# An antibody Fv against Rv3488, mutant by mutant

Let's begin with the surface our antibody covers on the transcriptional regulator Rv3488. Strands run through the middle of the patch, with helices and loop residues around them, and many of the side chains are charged or polar. Every structure and every effect on binding that I describe is computed, with no measurement behind it.

Here is the target: MREFQRAAVRLHILHHAADNEVHGAWLTQELSRHGYRVSPGTLYPTLHRLEADGLLVSEQRVVDGRARRVYRATPAGRAALTEDRRALEELAREVLGGQSHTAGNGT

And here is the starting antibody: VH: QVQLVQSGAEVKKPGASVKVSCKASGYDFASSYTHWVRQAPGQGLEWMGYINPGRGIIKYNEKFRGKATMTSDTSASTAYMELSSLRSDDTAVYYCARLSVLSLAMDYWGQGTTVTVSS VL: DIVMTQSPSTLSASVGDRVTITCKASQDIYKFLAWYQQKPGKAPKLLISDATTLESGVPSRFSGSGSGTEFTLTISSLQPDDFATYFCQQYYSTPATFGQGTKLEIK

A model of the two together, with the target as the first chain:
């Protein structure tokens, strides 16, 4: 369960950061709206790991007297999102749908 | 009023080293990525690497690994690049530039530091 | 490393002319291309990011087009201030790489 939640959080982060700047507080609210209760102890290490892997870049900003770290997905992050979406679609078809069979059976 | 101001021109002998500085103002330097780019006489631009002090991230173009060392002093909002074991083909203008998180391009550049290596 | 090839190497033109500069990438870089202008003794200046997005403060006579492997910078009506060297740069992957430059000279 924890590993699936981490994968879903990664997917949501890359999705929202692909075309926009995002920050941690906004991501926390957005993930909660989708039913993900994500603690700072899960979210911020995930953001750090994605940046260390070259999938995000970030900078600190002060907006309306509040310090915010804003994130944007890199081209590599966008590519990873595309791969993750493909994998998710395949998994959903195999595990949840089950009515469509791929050519070649069972792969 | 984002600004990057670099140290002045340097003339060095082969085998020496040089440390170029890049002082940032008008933004949060410590949390930002700073690129280094060189331009040899009559040649194009070459990316050397970047540093983000607050994230502890340094990435080198492998061509310059061992030649260039990037460091920073966050209390002075200053990036440094040191070139070691200088040769005549290290003669170039060296630029620092800020990464724009929004555009992912280099939106503000320092004025350049000319390093001349002559025998 | 992704090789960026510009053409032409030198272009002679008159004030008022429409000019185009081409940049070719050695592999698909999607839209992750910037154009810079550099005048003698000065640092490069960012003109265009993401292949087509004009940076703030850049005159509207500049435009960019293309995606994938072929990109074009167009100046619709040359002004005296436009005689400079132009570089394309990919930021699809590290190391970031630049084209060799196109010197735009007065005829």
């Amino acid at each position: 369960m924890r590993e699936f939640q981490r994968a879903a959080v990664r997917l949501h982060i890359l999705h929202h950061a692909a075309d926009n700047e995002v920050h941690g507080a906004w991501l926390t609210q957005e993930l909660s709206r989708h039913g993900y209760r994500v603690s700072p102890g899960t979210l911020y290490p995930t953001l750090h790991r994605l940046e260390a892997d070259g999938l995000l870049v970030s900078e600190q900003r002060v907006v309306d007297g509040r310090a915010r770290r804003v994130y944007r997905a890199t081209p590599a992050g966008r590519a990873a999102l595309t791969e993750d979406r493909r994998a998710l679609e395949e998994l959903a078809r195999e595990v949840l749908g089950g009515q469509s069979h791929t050519a070649g059976n069972g792969t | 009023q984002v600004q990057l101001v670099q140290s002045g021109a340097e003339v060095k002998k082969p085998g020496a080293s040089v440390k170029v500085s890049c002082k940032a103002s008008g933004y949060d330097f410590a949390s930002s990525y700073t690129h280094w780019v060189r331009q040899a006489p009559g040649q194009g631009l070459e990316w050397m690497g970047y540093i983000n002090p607050g994230r502890g991230i340094i990435k080198y173009n492998e061509k310059f690994r061992g030649k260039a060392t990037m460091t920073s002093d966050t209390s002075a909002s200053t990036a440094y690049m040191e070139l070691s074991s200088l040769r005549s083909d290290d003669t170039a203008v060296y630029y620092c530039a800020r990464l724009s998180v929004l555009s992912l391009a280099m939106d503000y550049w320092g004025q350049g530091t000319t390093v001349t290596v002559s025998s | 490393d992704i090789v960026m090839t510009q053409s032409p190497s030198t272009l002679s033109a008159s004030v008022g002319d429409r000019v185009t500069i081409t940049c070719k990438a050695s592999q698909d870089i999607y839209k992750f291309l910037a154009w810079y202008q550099q005048k003698p003794g000065k640092a490069p200046k960012l003109l265009i990011s993401d292949a087509t997005t004009l940076e703030s403060g850049v005159p509207s006579r500049f435009s960019g087009s293309g995606s994938g492997t072929e990109f074009t910078l167009t100046i619709s009506s040359l002004q005296p201030d436009d005689f400079a060297t132009y570089f394309c740069q990919q930021y699809y992957s590290t190391p970031a790489t630049f084209g060799q430059g196109t010197k735009l000279e007065i005829k």

Numbering runs sequentially along each chain, without an antibody scheme. I call the antibody's residues heavy or light, and I compare each mutant with the best design so far, initially the starting design.

## Heavy valine 101 to arginine, heavy leucine 104 to alanine

Heavy valine 101 to arginine with heavy leucine 104 to alanine — predicted call: far worse. Both sit in CDR-H3, where heavy Val101 rests on the target's strand at Val57, Ser58 and Glu59, and heavy Leu104 lies against target Arg72. The mutant has no reliable pose, so I cannot tell you its contacts. Arginine may crowd the strand, or alanine may leave a gap. We keep neither.

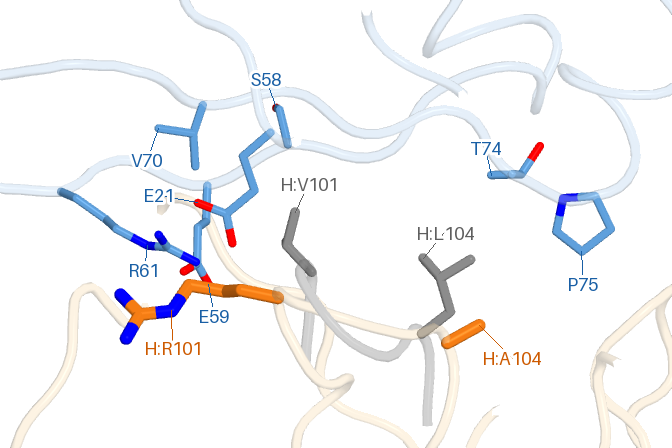
Heavy valine 101 to arginine and leucine 104 to alanine are overlaid on the earlier pose, with old side chains gray, new ones orange, and target residues including Ser58, Glu59 and Val70 blue. Here and below, any dashes link polar atoms that lie close in one sampled model; some don't hold up in repeat predictions, and the text doesn't count them.

## Heavy serine 31 to leucine, heavy valine 101 to lysine

On this prediction, changing heavy serine 31 to leucine and heavy valine 101 to lysine would make binding much weaker. Heavy Ser31, in CDR-H1, touches target Glu59 and Gln60 and hydrogen-bonds to the Gln60 backbone. The new contacts are uncertain, but leucine has no hydroxyl to offer, and a long, charged lysine may fit the strand less well than compact valine. The starting design stays.

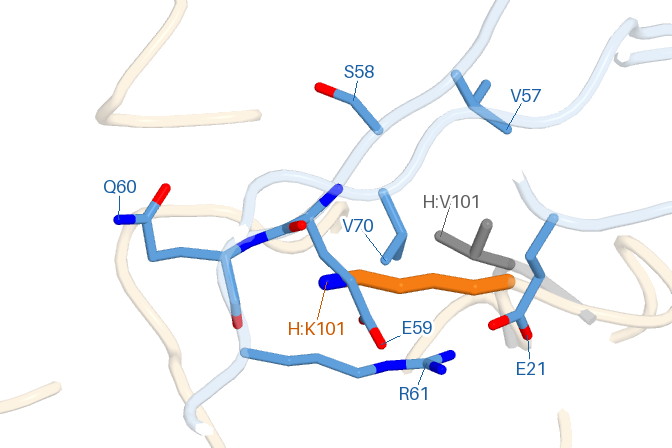
Heavy valine 101 to lysine is overlaid on the earlier pose beside target Val57, Ser58 and Glu59.

## Heavy serine 32 to valine, heavy leucine 99 to valine

Should we change heavy serine 32 to valine and heavy leucine 99 to valine, the target is expected to be held more weakly. Heavy Ser32, in CDR-H1, only grazes target Glu59, while heavy Leu99, in CDR-H3, makes a hydrophobic contact with target Val57. This mutant cannot be placed with confidence. Perhaps the shorter side chain at 99 no longer reaches its partner, though either change could be responsible. Both are dropped.

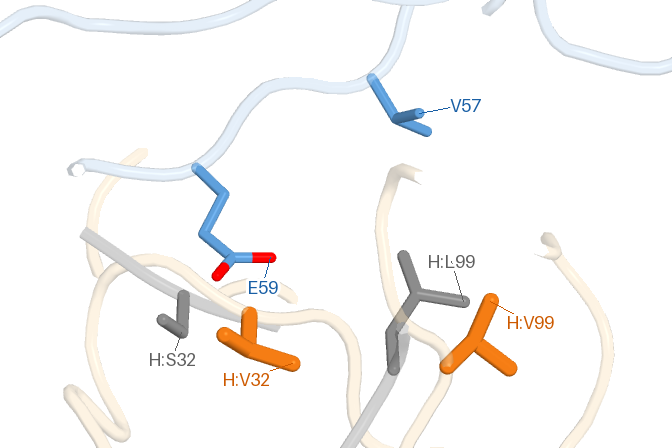
Heavy leucine 99 to valine and serine 32 to valine appear with target Val57 and Glu59.

## Heavy leucine 102 to tyrosine, light tyrosine 91 to isoleucine

Heavy leucine 102 to tyrosine with light tyrosine 91 to isoleucine — computed call: worse. Heavy Leu102, in CDR-H3, leans on target Glu21 and makes a backbone hydrogen bond to target Arg72. Light Tyr91, in CDR-L3, just brushes target Pro75. A rigid ring at 102 might disturb that backbone bond, but without a dependable pose this is conjecture. We carry neither forward.

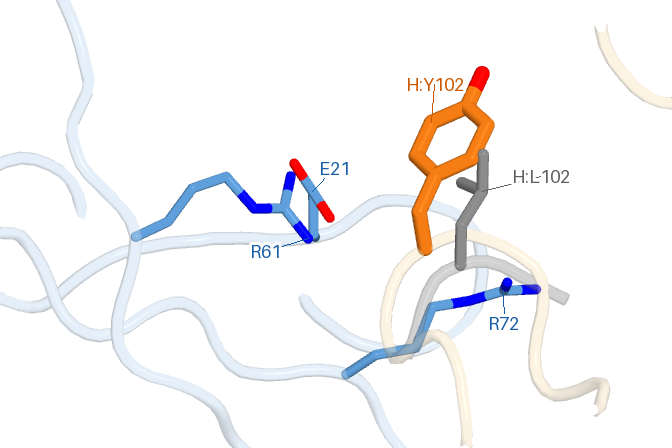
Heavy leucine 102 to tyrosine is shown among target Glu21, Arg61 and Arg72.

## Heavy isoleucine 57 to histidine, heavy leucine 102 to aspartate

As modelled, heavy isoleucine 57 to histidine with heavy leucine 102 to aspartate would weaken binding. Heavy Ile57, in CDR-H2, lies against Glu51 on a target helix. Where the new side chains settle is unclear, but aspartate would bring a negative charge to the position beside target Glu21, so repulsion is plausible. The histidine may contribute too, and we set both aside.

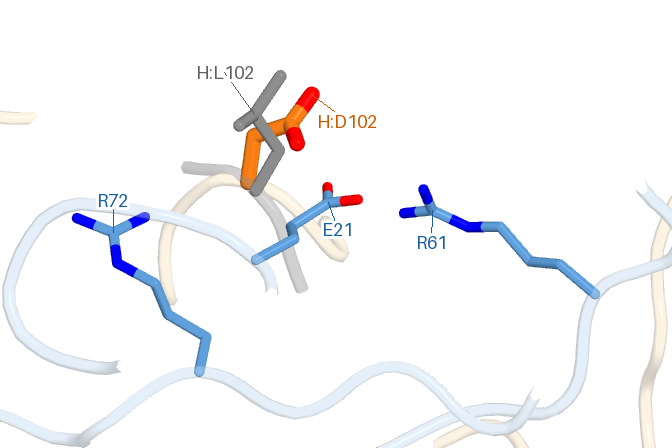
Heavy leucine 102 to aspartate is laid onto the earlier pose near target Glu21, Arg61 and Arg72.

## Heavy valine 101 to tyrosine, light phenylalanine 32 to leucine

If we adopt heavy valine 101 to tyrosine and light phenylalanine 32 to leucine, the predicted hold on the target loosens. Light Phe32, in CDR-L1, covers target Pro75 and Arg78, both natural partners for an aromatic ring. No convincing pose emerges. Leucine gives up that flat face, and tyrosine may be too bulky where heavy Val101 meets the strand. Neither change stays.

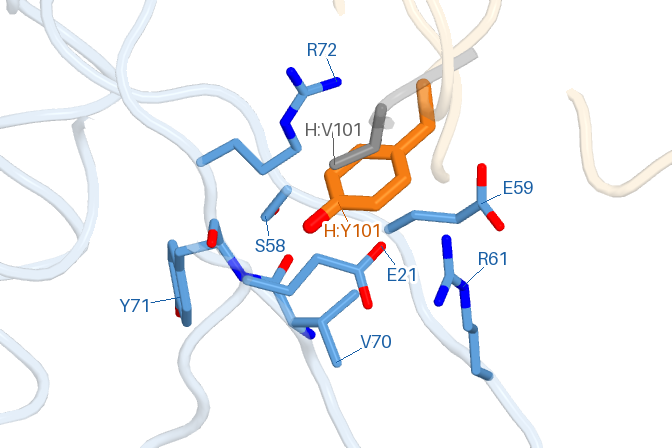
Heavy valine 101 to tyrosine appears with target Ser58, Glu59, Val70 and Arg72.

## Heavy valine 101 to glutamine, heavy leucine 102 to tyrosine

Heavy valine 101 to glutamine with heavy leucine 102 to tyrosine — predicted call: far worse. The original neighbours together reach from the target's Val57 strand to its Glu21 and Arg72. Their replacements have no trustworthy placement. Glutamine is uncharged, so if position 101 is contributing here, shape or polarity is a likelier cause than charge. We stay with the starting design.

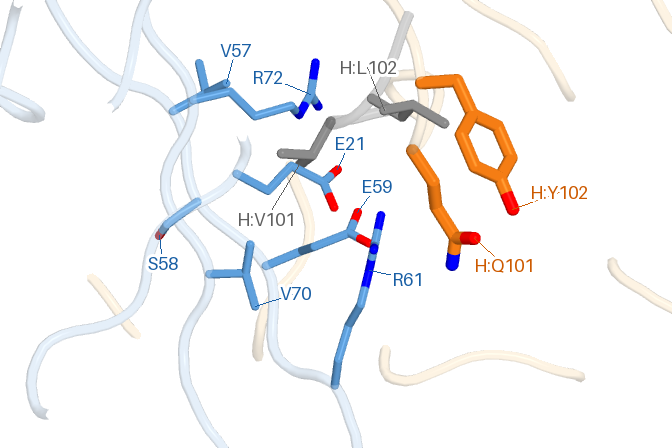
Heavy valine 101 to glutamine and leucine 102 to tyrosine are drawn with target Glu21, Val57, Glu59 and Arg72.

## Heavy aspartate 28 to serine, heavy serine 31 to tryptophan

On this prediction, heavy aspartate 28 to serine with heavy serine 31 to tryptophan would leave binding about the same. In CDR-H1, heavy Asp28 rests on target Gln60, which the serine scarcely reaches. Heavy Trp31 loses the contact with target Glu59 and the hydrogen bond to the Gln60 backbone, but lies against target Gln60 and Arg69. Elsewhere, light Tyr92 gains contact with target Pro75. Gains and losses seem to cancel, and the best design so far is unchanged.

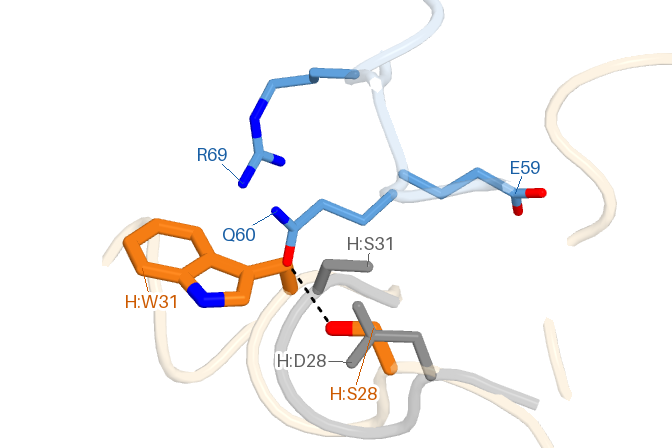
Heavy serine 31 to tryptophan and aspartate 28 to serine are shown beside target Glu59, Gln60 and Arg69.

## Heavy arginine 55 to aspartate, heavy leucine 102 to arginine

Should we take heavy arginine 55 to aspartate and heavy leucine 102 to arginine, the target is predicted to be held far more weakly. Heavy Arg55, in CDR-H2, forms a salt bridge with target Glu51 and a hydrogen bond to target His48, while lying against the like-charged target Arg69. The mutant's pose is unresolved, but aspartate could turn that salt bridge into repulsion. What arginine does at 102, beside target Glu21, cannot be separated out. We drop the pair.

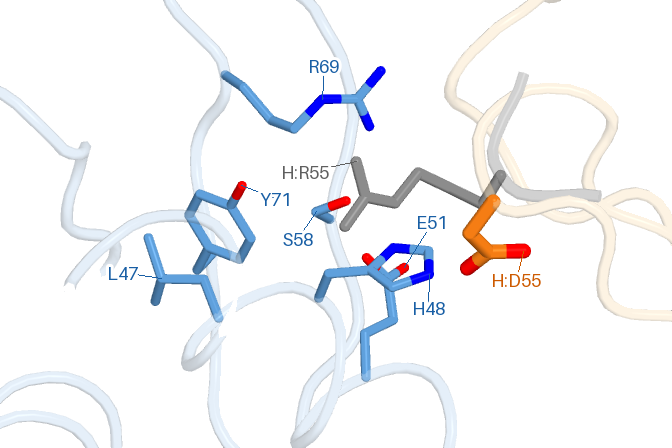
Heavy arginine 55 to aspartate is overlaid on the earlier pose near target His48, Glu51 and Arg69.

## Heavy tyrosine 33 to tryptophan, heavy arginine 55 to glutamine

Heavy tyrosine 33 to tryptophan with heavy arginine 55 to glutamine — modelled call: worse. Heavy Tyr33, in CDR-H1, hydrogen-bonds to target Glu51 and sits against target Val57. I have no firm new contacts to give you, but tryptophan lacks the hydroxyl and glutamine lacks the charge, so target Glu51 probably loses support from both positions. Neither is kept.

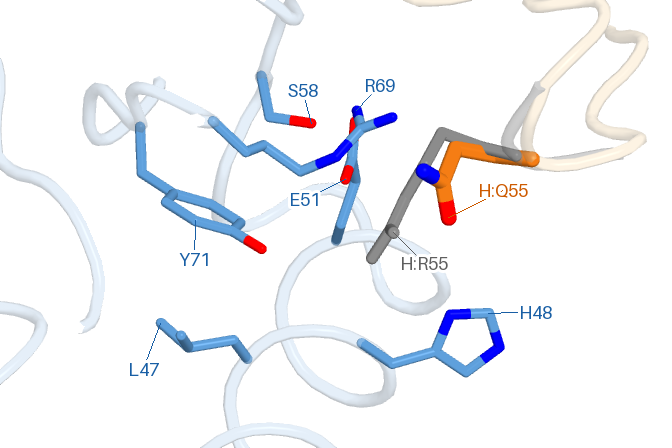
Heavy arginine 55 to glutamine is laid onto the earlier pose beside target His48, Glu51 and Arg69.

## Heavy tyrosine 33 to threonine, light tyrosine 91 to phenylalanine

By this computation, heavy tyrosine 33 to threonine with light tyrosine 91 to phenylalanine would make binding weaker. The light change removes a hydroxyl from a residue that hardly meets target Pro75. The heavy change removes a ring, and threonine is probably too short to span target Glu51 and Val57. That makes it my first suspect, though the pose is too uncertain to confirm it. Both tyrosines stay.

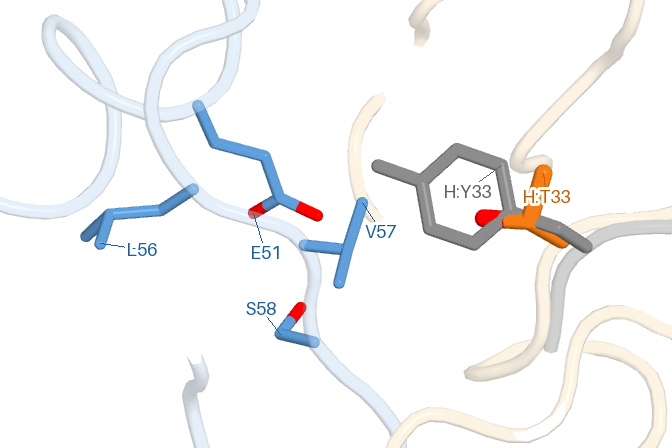
Heavy tyrosine 33 to threonine appears with target Glu51, Leu56, Val57 and Ser58.

## Heavy serine 31 to arginine, heavy leucine 102 to lysine

If heavy serine 31 to arginine and heavy leucine 102 to lysine are adopted, the expected grip on the target is much weaker. The serine's hydrogen bond to target Gln60 and the leucine's contact with target Glu21 are both at stake, and no clear pose shows what replaces them. Arginine at 31 might be repelled by nearby target Arg61 and Arg69, but the contacts do not settle the cause. We keep the starting design.

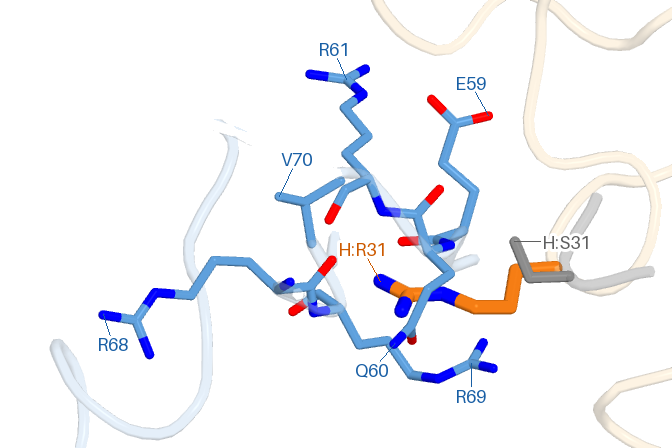
Heavy serine 31 to arginine is overlaid on the earlier pose among target Glu59, Gln60, Arg61 and Arg69.

## Heavy asparagine 52 to tyrosine, light phenylalanine 32 to leucine

Heavy asparagine 52 to tyrosine with light phenylalanine 32 to leucine — predicted call: far worse. Heavy Asn52, in CDR-H2, makes only glancing contact with target Glu51 and Ser58, yet there may be no room there for a ring. The light change again removes the aromatic face from target Pro75 and Arg78. The mutant lacks a credible pose, either change could matter, and both are discarded.

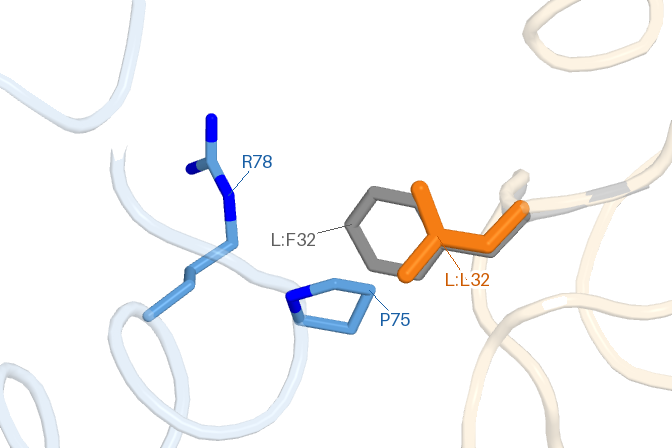
Light phenylalanine 32 to leucine is laid onto the earlier pose beside target Pro75 and Arg78.

## Heavy leucine 102 to methionine, light threonine 53 to serine

On this prediction, heavy leucine 102 to methionine with light threonine 53 to serine would make binding much stronger. Heavy Met102 keeps the contact with target Glu21 and the backbone hydrogen bond to target Arg72, and adds a backbone hydrogen bond to Glu21. Perhaps its flexible, unbranched side chain lets the loop settle. Light position 53, in CDR-L2, has no steady target contact before or after, so the contacts point toward methionine, though it is not tested alone. We carry both forward as the best design so far.

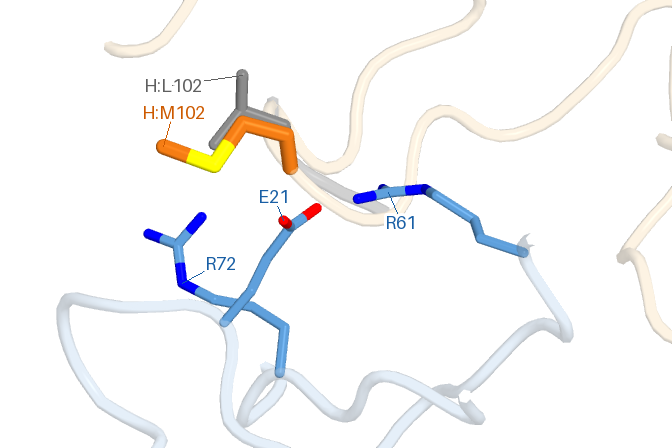
Heavy leucine 102 to methionine is shown with target Glu21, Arg61 and Arg72.

## Heavy methionine 102 to arginine, heavy serine 103 to threonine

Should we adopt heavy methionine 102 to arginine and heavy serine 103 to threonine, the target is predicted to be held more tightly. Heavy Arg102 keeps the methionine's contacts, and heavy Thr103, like the serine, only skims target Arg72. Nearby, heavy Val101 now also reaches target Val70, which suggests a small adjustment of CDR-H3. A positive charge may suit target Glu21, although no salt bridge appears. Arginine at 102 was part of an earlier losing pair, which now casts more suspicion on its partner, heavy Asp55. Heavy Arg102 and Thr103 both join the best design so far.

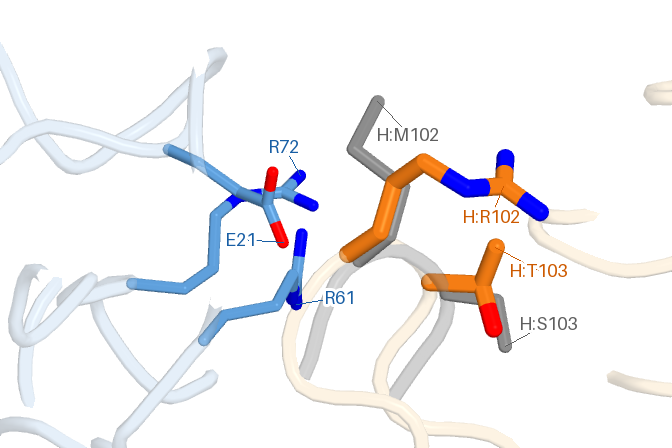
Heavy methionine 102 to arginine and serine 103 to threonine appear with target Glu21, Arg61 and Arg72.

## Heavy serine 32 to valine, heavy arginine 102 to serine

Heavy serine 32 to valine with heavy arginine 102 to serine — computed call: far worse. In the best design so far, heavy Ser32 hydrogen-bonds to target Glu59, which valine's side chain cannot do. Serine at 102 could still make backbone bonds but may be too short to lie against target Glu21. With no secure pose, both explanations remain inferences. We keep neither change.

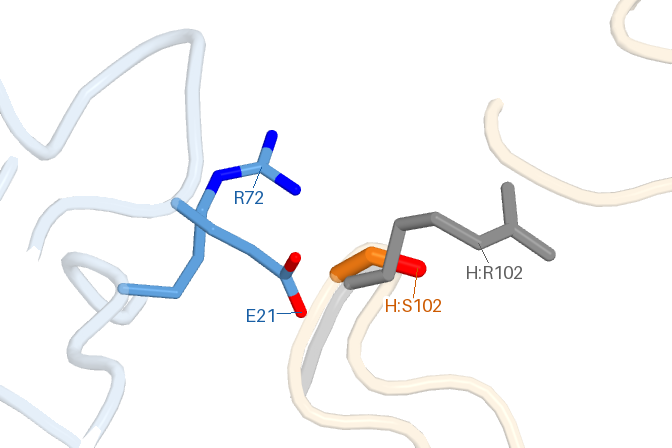
Heavy arginine 102 to serine is overlaid on the earlier pose beside target Glu21 and Arg72.

## What this target wants from a binder

The best design overall carries heavy leucine 102 to arginine, heavy serine 103 to threonine and light threonine 53 to serine. Its predicted binding is far better than the start's, and its interface is modelled with moderate confidence.

Here is its sequence: VH: QVQLVQSGAEVKKPGASVKVSCKASGYDFASSYTHWVRQAPGQGLEWMGYINPGRGIIKYNEKFRGKATMTSDTSASTAYMELSSLRSDDTAVYYCARLSVRTLAMDYWGQGTTVTVSS VL: DIVMTQSPSTLSASVGDRVTITCKASQDIYKFLAWYQQKPGKAPKLLISDATSLESGVPSRFSGSGSGTEFTLTISSLQPDDFATYFCQQYYSTPATFGQGTKLEIK

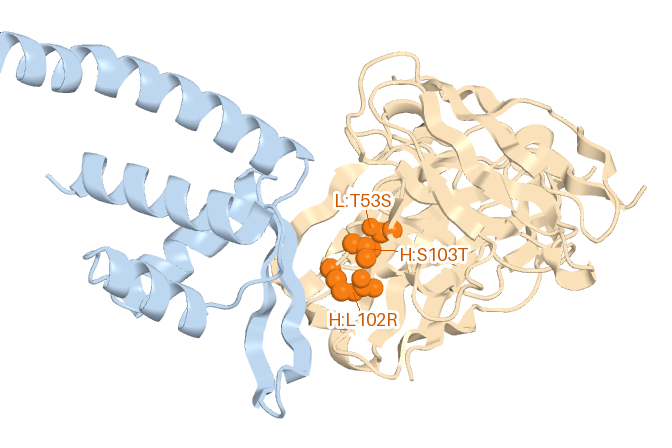
The whole final complex shows the target in pale blue and the antibody in pale orange, with side chains that differ from the start as orange spheres.

So what should you take away? Every mutant pairs two changes, so my advice on single positions is inferred. Over the target's strands, the predictions favor hydrophobic side chains in CDR-H3: heavy Leu99 on Val57, heavy Leu104 on Arg72, and compact heavy Val101 across Val57 to Glu59, Val70 and Arg72. At heavy 102 they favor long, flexible methionine or arginine, with backbone hydrogen bonds to target Glu21 and Arg72. Length is no guarantee, since lysine and arginine both appear there in losing pairs.

Around that centre, they favor matched polar partners: heavy Tyr33 and Arg55 for target Glu51, and heavy Ser32 for target Glu59. Aromatic rings cover target Pro75, from light Phe32 and Tyr92. Heavy 28 and 31 show some latitude, accepting serine and tryptophan together.

The predictions argue against larger or charged residues at heavy 101, and against tyrosine, aspartate or serine at heavy 102. They also argue against giving up the positive charge at heavy 55, the hydroxyl at heavy 32, the tyrosine at heavy 33 or the ring at light 32.